# An antibody Fv against an EthD family reductase

The antibody covers a short stretch of helix and the adjoining loops on an EthD family reductase from Actinomycetota, a surface that mixes hydrophobic side chains with polar groups.

Target sequence: MAKGVFLAFSNAANDQVHEEYNEWYDNVHMKEVLALPGVISARRFKLANAQIMPGDDAGGRNYLALYEVEVENWEDLARVQQQGFADGNITINTDLLQLDPMVQTMVFEEITAETRG

Starting Fv: VH: DVQLQESGPSLVKPSQTLSLTCSVTGDSKNINFFSWIRKFPGNRLEYMGYVFLFGFPGYNPSLKSRISITRDTSKNQYYLDLNSVTTEDTATYYCANLAYGYWGQGTLVTVSA VL: DIVLTQSPATLSVTPGNSVSLSCRASQSVGNRLHWYQQKSHESPRLLIKAASKRMSGIPSRFSGSGSGTDFTLSINSVETEDFGMYFCQQSEELPTTFGGGTKLEIK

The predicted pose of the binder on its target:
Amino acid sequence: MAKGVFLAFSNAANDQVHEEYNEWYDNVHMKEVLALPGVISARRFKLANAQIMPGDDAGGRNYLALYEVEVENWEDLARVQQQGFADGNITINTDLLQLDPMVQTMVFEEITAETRG
Amino acid sequence: DVQLQESGPSLVKPSQTLSLTCSVTGDSKNINFFSWIRKFPGNRLEYMGYVFLFGFPGYNPSLKSRISITRDTSKNQYYLDLNSVTTEDTATYYCANLAYGYWGQGTLVTVSA
Amino acid sequence: DIVLTQSPATLSVTPGNSVSLSCRASQSVGNRLHWYQQKSHESPRLLIKAASKRMSGIPSRFSGSGSGTDFTLSINSVETEDFGMYFCQQSEELPTTFGGGTKLEIK
């Protein structure tokens, strides 16, 4: 079993739907992803109003969903997500989620873990 | 409710490209996966491939060198191109979302000289 | 690819009797096996999703069972509108595949 994180950077479809986008994300979409095989936990974040590199804007994507994952191999994670969309077990509400710029996803394998003591 | 409708030519000559359009109407905001399926004479169904909302397609390996599935989000339309057709490509072609069981009415395409 | 084998190829039945249609997968598909009905000149109609979940609007005489590799569609007290083709479809692995179909016809 390999451990890691699946990151999804996205935004509300427009400035008028942020609240509805976040409610949909929290109450529908995040739970759908969390139910996939290998997904252990989920946390969501909003881009902070100050960045270490001034002007960084995450490519126009104001929100991050972080999922902790445990998989036998990383190809399995990609397959179960695609399967989830194909089966309707996970969905994107195209009235609420911005399609341009498109959501950006990334998977990182954990190599070191340390906790402040 | 969501409606899918296939459109395109009913007759295509061998070696040409078969091009079909799927037009989607109704409440499609949660429909993220669009597939093309064909039914041959004799009732055999073959999954051809899909396009995901975010633009990447997936194809049946048996067709991979000849098939392209694309989308136009602004028109809510999805396209099938099948290159270098032969008489064995004669079939009824459907667009579908298999997750919810939405299918178009199908369009018969005959490949004949 | 996952091969789905449906049997029998043709099933003749007198209305009012009950029937069972079989679908066998070449490898496990868990519960990701779906059943369709297709009448002449119509599009496939999804009857049962995920082996046993009857779709809204589908009569209660239709039921599905099975998991893994062996699946059954049962029709209690067949009615005249039930005659036609029945297909199974697996969604465990891409490409999605369909069974060869069972023709349900009047005896």

Numbering is sequential along each chain and follows no antibody scheme. Initially, the heavy chain spans target residues Q82 to V103, while the light chain meets the helix at target Q82, Q83 and D87. All structures and outcomes here are computed predictions, and none comes from an assay. Each variant carries two swaps and is compared with the incumbent, the best design so far.

## The helix and its neighboring loop

All told, the variant with heavy-chain Y to M at position 50 and A to G at position 99 is predicted to bind far more weakly. Heavy-chain Y50 normally hydrogen-bonds to target Q82, and heavy-chain A99 rests against target D87. Removing the hydroxyl and methyl may undermine both contacts, but the variant cannot be placed reliably.

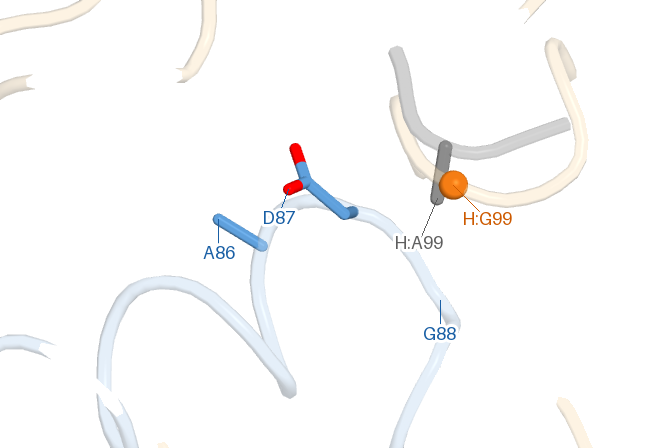
Heavy-chain A to G at position 99, with the old side chain gray, the new residue orange, and target A86, D87 and G88 blue. These views use one predicted model apiece and draw its polar contacts as dashes; the discussion ignores those that don't recur across predictions.

Consider heavy-chain Y to N at position 100 with light-chain E to A at position 92, which leaves predicted binding about the same. The tyrosine only grazes target G88 and T91. Light-chain position 92 bonds to target Q83 through its backbone, which alanine also supplies. The incumbent stays.

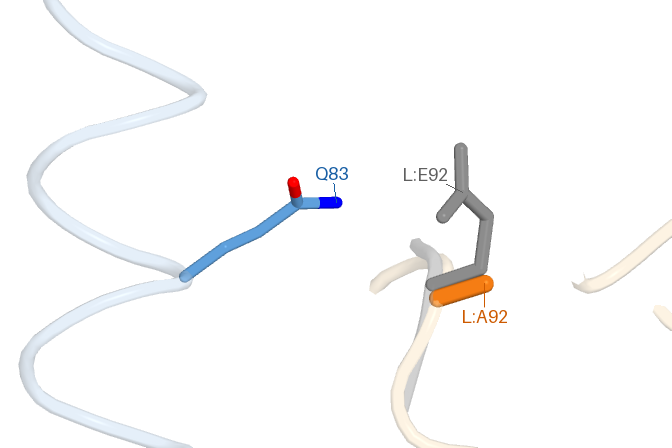
Light-chain E to A at position 92, beside target Q83.

Swapping heavy-chain K to I at position 29 and Y to D at position 50 weakens predicted binding. Isoleucine keeps the backbone bonds to target T94 but loses packing against N93. The short aspartate fails to replace tyrosine's bond to target Q82. Either loss could matter.

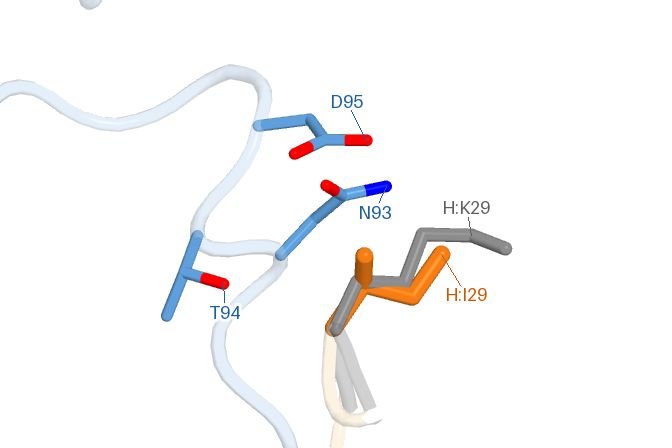
Heavy-chain K to I at position 29, beside target N93, T94 and D95.

## The hydrophobic patch and target D87

With heavy-chain F to W at position 33 and F to L at position 54, predicted binding goes up. Tryptophan stays against target F85 and A86 but leaves Q82. Leucine trades target L97 and L99 for F85, retaining I92, M102 and V103. A larger ring and a smaller aliphatic group may together fit this nonpolar patch better. This variant becomes the incumbent.

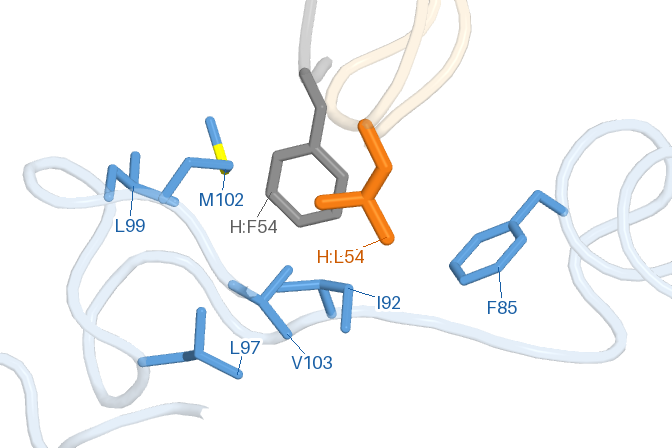
Heavy-chain F to L at position 54, among target F85, I92, L97, L99, M102 and V103.

Heavy-chain N to F at position 32 with light-chain R to Y at position 32 is a large predicted setback. The asparagine hydrogen-bonds to the backbone of target I92, and the arginine forms a salt bridge with target D87. Neither aromatic replacement offers the same chemistry, and no dependable complex emerges.

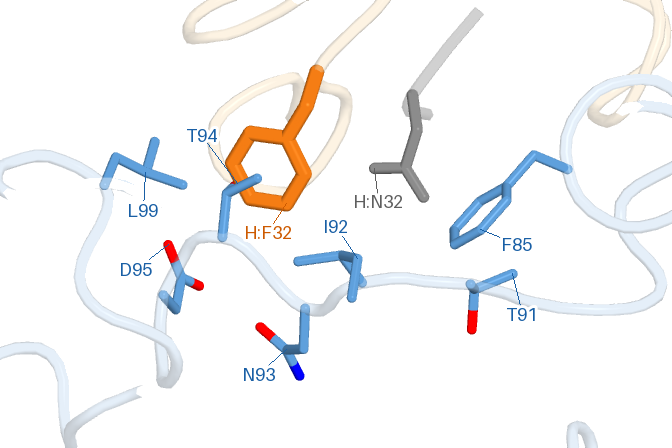
Heavy-chain N to F at position 32, overlaid on the incumbent's pose near target F85, I92 and T94.

Once heavy-chain L to I at position 54 and light-chain R to K at position 32 are introduced, the modelled interaction weakens sharply. Hydrophobicity and charge are conserved, so shape may be responsible: isoleucine branches nearer the backbone, and lysine lacks arginine's broad tip. The new contacts are uncertain.

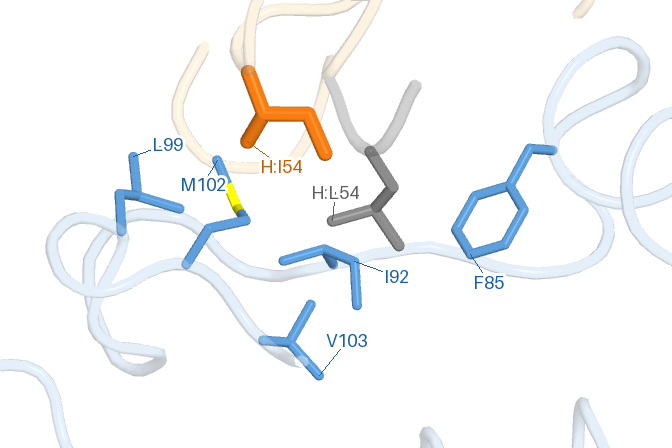
Heavy-chain L to I at position 54, near target F85, I92 and M102.

## The loop around target I92

All told, the variant with heavy-chain N to R at position 30 and light-chain S to T at position 91 is expected to bind more weakly. Arginine, like asparagine, merely skims the loop, and threonine preserves the bond to target D87. The cost may be indirect, since heavy-chain L53 and L54 both lose hydrophobic packing.

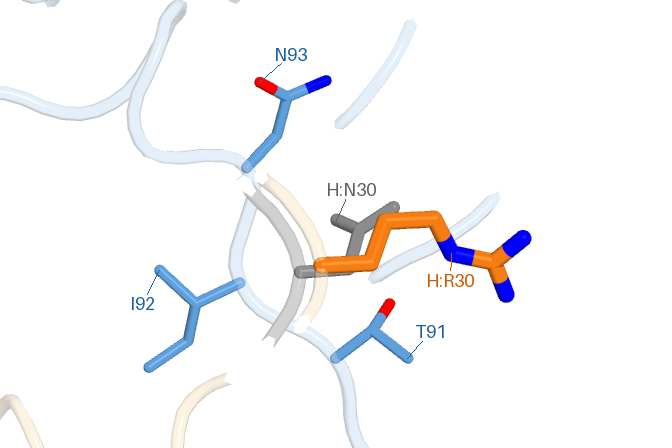
Heavy-chain N to R at position 30, beside target T91, I92 and N93.

Consider heavy-chain K to V at position 29 with N to M at position 30, which worsens predicted binding. Methionine gains packing against target T91 and N93, but valine gives up lysine's contacts with target N93 and D95. Heavy-chain N32 also loses its bond to target I92, suggesting a poorer fit along the loop.

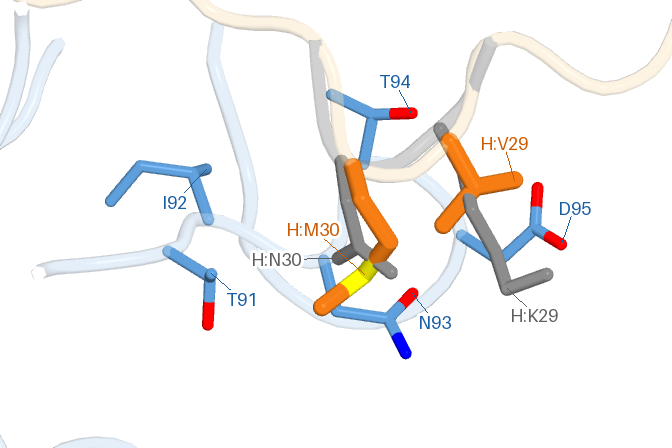
Heavy-chain K to V at position 29 and N to M at position 30, along target T91 through D95.

Swapping heavy-chain N to G at position 32 and L to P at position 53 greatly weakens predicted binding. Both original side chains touch target I92. Glycine removes one, and proline may distort its own loop, though the model is too uncertain to show this.

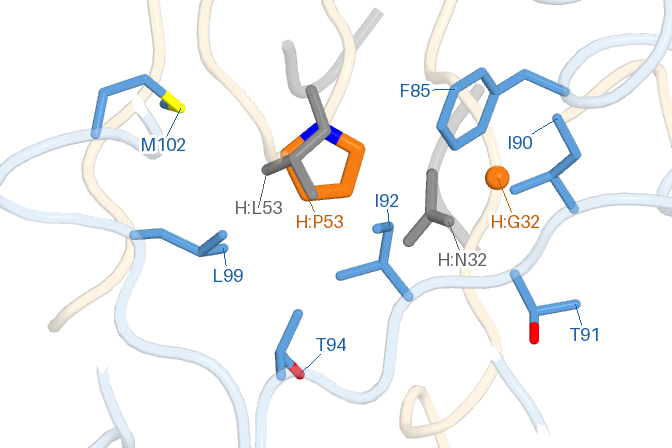
Heavy-chain N to G at position 32 and L to P at position 53, near target I92, T94 and L99.

## From target M102 back to the helix

With heavy-chain L to V at position 54 and A to L at position 99, predicted binding goes down steeply. Valine may fall short of the hydrophobic patch, while leucine may crowd target D87 where alanine fits. No reliable arrangement distinguishes these explanations.

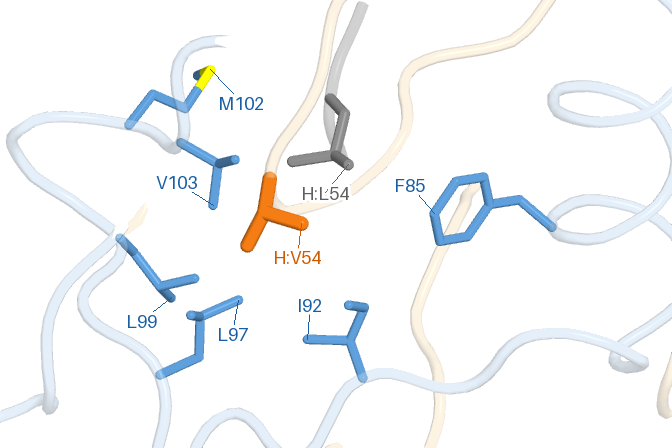
Heavy-chain L to V at position 54, near target I92, M102 and V103.

Heavy-chain L to Q at position 53 with L to F at position 54 is a severe predicted setback, with no convincing placement. Polar glutamine may suit target I92 and L99 poorly. Phenylalanine is accommodated in the starting design, but need not be alongside heavy-chain W33.

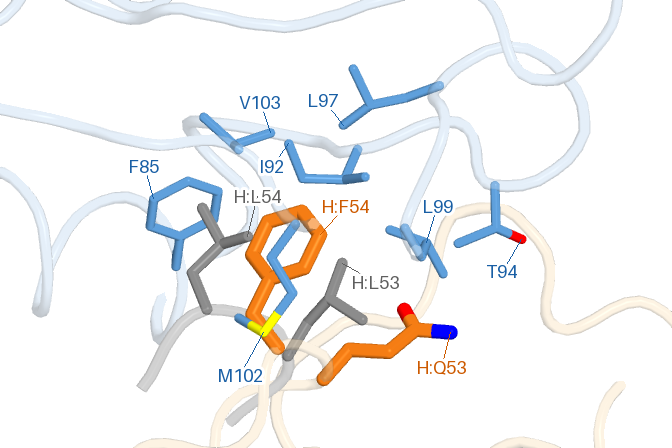
Heavy-chain L to Q at position 53 and L to F at position 54, near target I92, L99 and M102.

Once light-chain R to S at position 32 and L to E at position 94 are introduced, predicted binding persists essentially unaltered. Neither new residue holds a contact, and the salt bridge to target D87 disappears, along with light-chain hydrogen bonds to target Q83 and D87. That bridge therefore seems dispensable here. The incumbent stays.

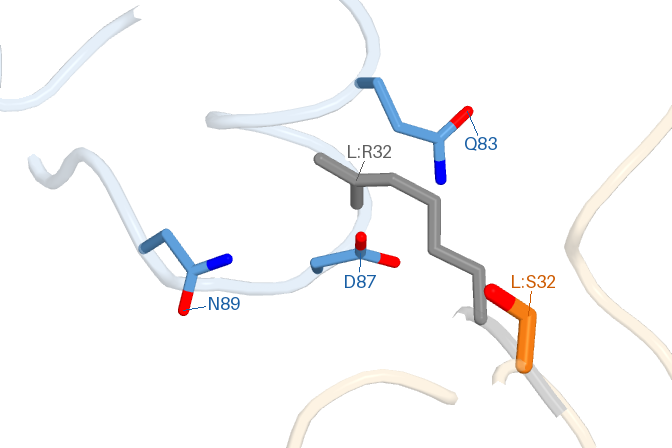
Light-chain R to S at position 32, beside target Q83, D87 and N89.

All told, the variant with heavy-chain L to I at position 53 and Y to R at position 100 is predicted to bind more strongly. Whereas leucine presses against target I92 and L99, isoleucine only brushes target T94, L99 and M102. Arginine grazes target T91. These contacts do not explain the gain, but both swaps carry forward.

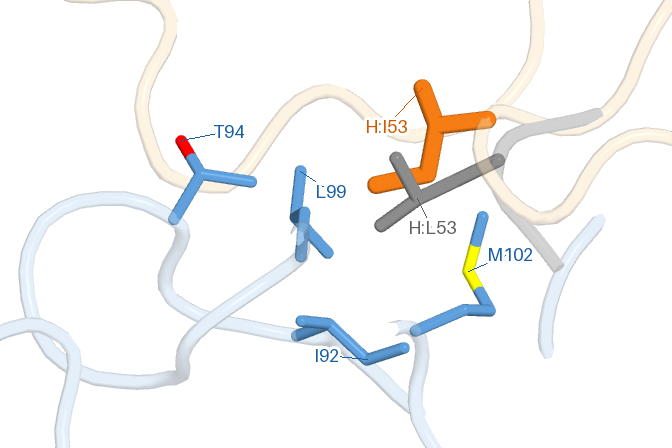
Heavy-chain L to I at position 53, near target I92, T94, L99 and M102.

Consider heavy-chain N to V at position 32 with L to Y at position 54, which worsens predicted binding. Tyrosine extends the packing to target L99 and V103, but valine cannot make asparagine's bond to the target I92 backbone. The lost bond may outweigh the broader contact.

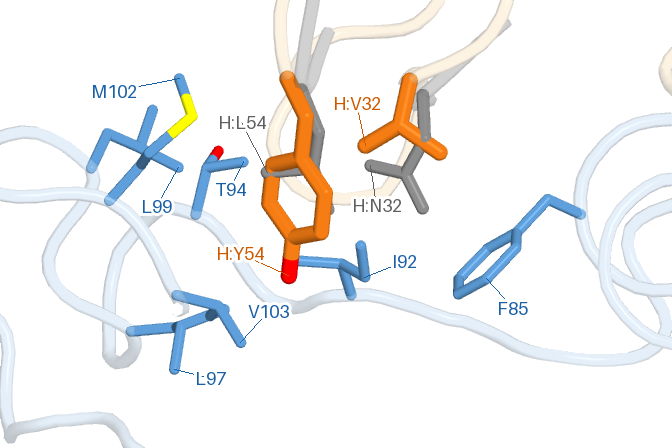
Heavy-chain N to V at position 32 and L to Y at position 54, near target I92, L99 and V103.

Swapping heavy-chain F to L at position 52 and L to E at position 54 drastically weakens predicted binding. An aromatic contact with target F85 is removed, and a charge replaces the leucine facing target I92 and M102. Burying that charge is probably costly, although the geometry remains unresolved.

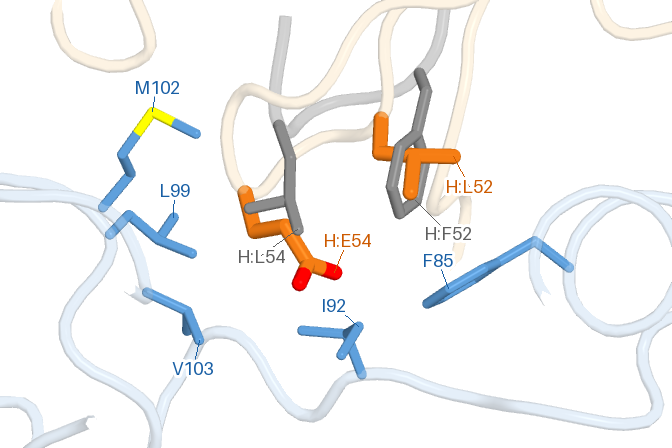
Heavy-chain F to L at position 52 and L to E at position 54, near target F85, I92 and M102.

## Around target Q82 and Q83

With heavy-chain I to L at position 31 and light-chain P to L at position 95, predicted binding goes up. Neither position steadily touches the target, before or after. However, light-chain L94 now lies against target Q82 and Q83, and light-chain S91 replaces light-chain E92 as backbone partner to target Q83. Removing proline may let that loop resettle, though the heavy-chain swap could also contribute. This variant becomes the incumbent.

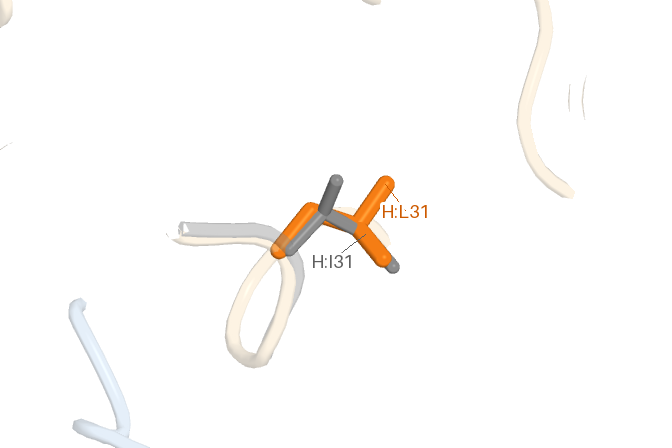
Heavy-chain I to L at position 31, with no target residue close enough to draw.

Heavy-chain F to S at position 52 with light-chain L to I at position 94 is predicted to be roughly neutral. Isoleucine preserves the packing against target Q82 and Q83. Serine loses contact with target F85, suggesting that the ring it replaces is not essential. Neither swap is kept.

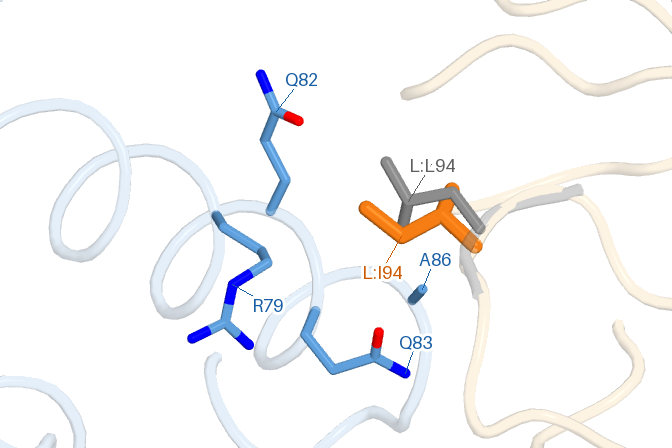
Light-chain L to I at position 94, beside target R79, Q82, Q83 and A86.

Once heavy-chain A to N at position 99 and light-chain S to Q at position 91 are introduced, the modelled interaction weakens. Asparagine still meets target D87, and glutamine adds a bond to the backbone of target A86. The contacts leave the decline unexplained, though larger side chains may fit poorly here.

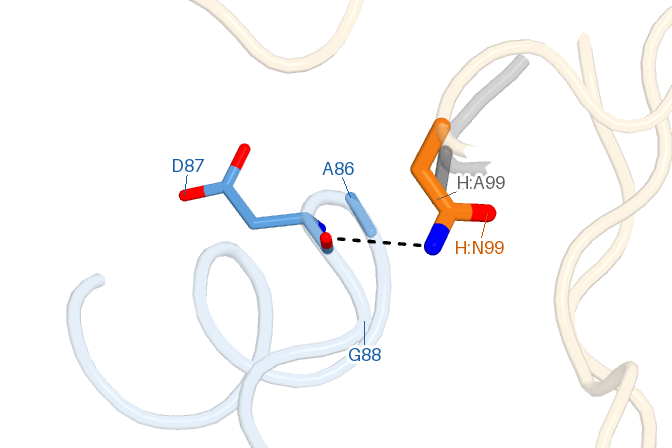
Heavy-chain A to N at position 99, beside target A86, D87 and G88.

## The whole interface

The best design combines heavy-chain L31, W33, I53, L54 and R100 with light-chain L95. It is predicted to bind far better than the start, with a confidently modelled interface.

Final Fv: VH: DVQLQESGPSLVKPSQTLSLTCSVTGDSKNLNWFSWIRKFPGNRLEYMGYVFILGFPGYNPSLKSRISITRDTSKNQYYLDLNSVTTEDTATYYCANLARGYWGQGTLVTVSA VL: DIVLTQSPATLSVTPGNSVSLSCRASQSVGNRLHWYQQKSHESPRLLIKAASKRMSGIPSRFSGSGSGTDFTLSINSVETEDFGMYFCQQSEELLTTFGGGTKLEIK

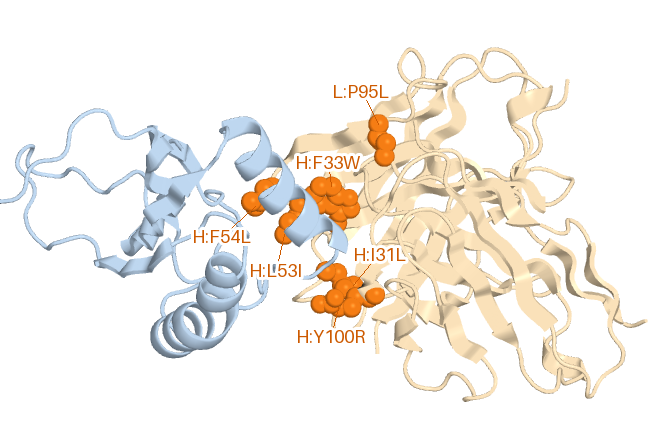
The final complex, with the target pale blue, the binder pale orange, and side chains that differ from the start as orange spheres.

Because the swaps come in pairs, individual preferences remain inferences. The predictions favor nonpolar cover for the hydrophobic patch: aromatic heavy-chain W33 against target F85 and A86, and aliphatic heavy-chain L54 against target I92, M102 and V103. Along the loop, they favor heavy-chain N32 bonding to the target I92 backbone, and the long heavy-chain K29 lying against target N93 and D95 while its backbone bonds to target T94.

At the helix, they favor small residues at heavy-chain position 99 and light-chain position 91, leucine or isoleucine at light-chain position 94, and retaining heavy-chain Y50. The salt bridge to target D87 appears optional. They disfavor charge or branching near the backbone at heavy-chain position 54, proline or glutamine at heavy-chain position 53, and extra packing that comes at the expense of the hydrogen bond to target I92.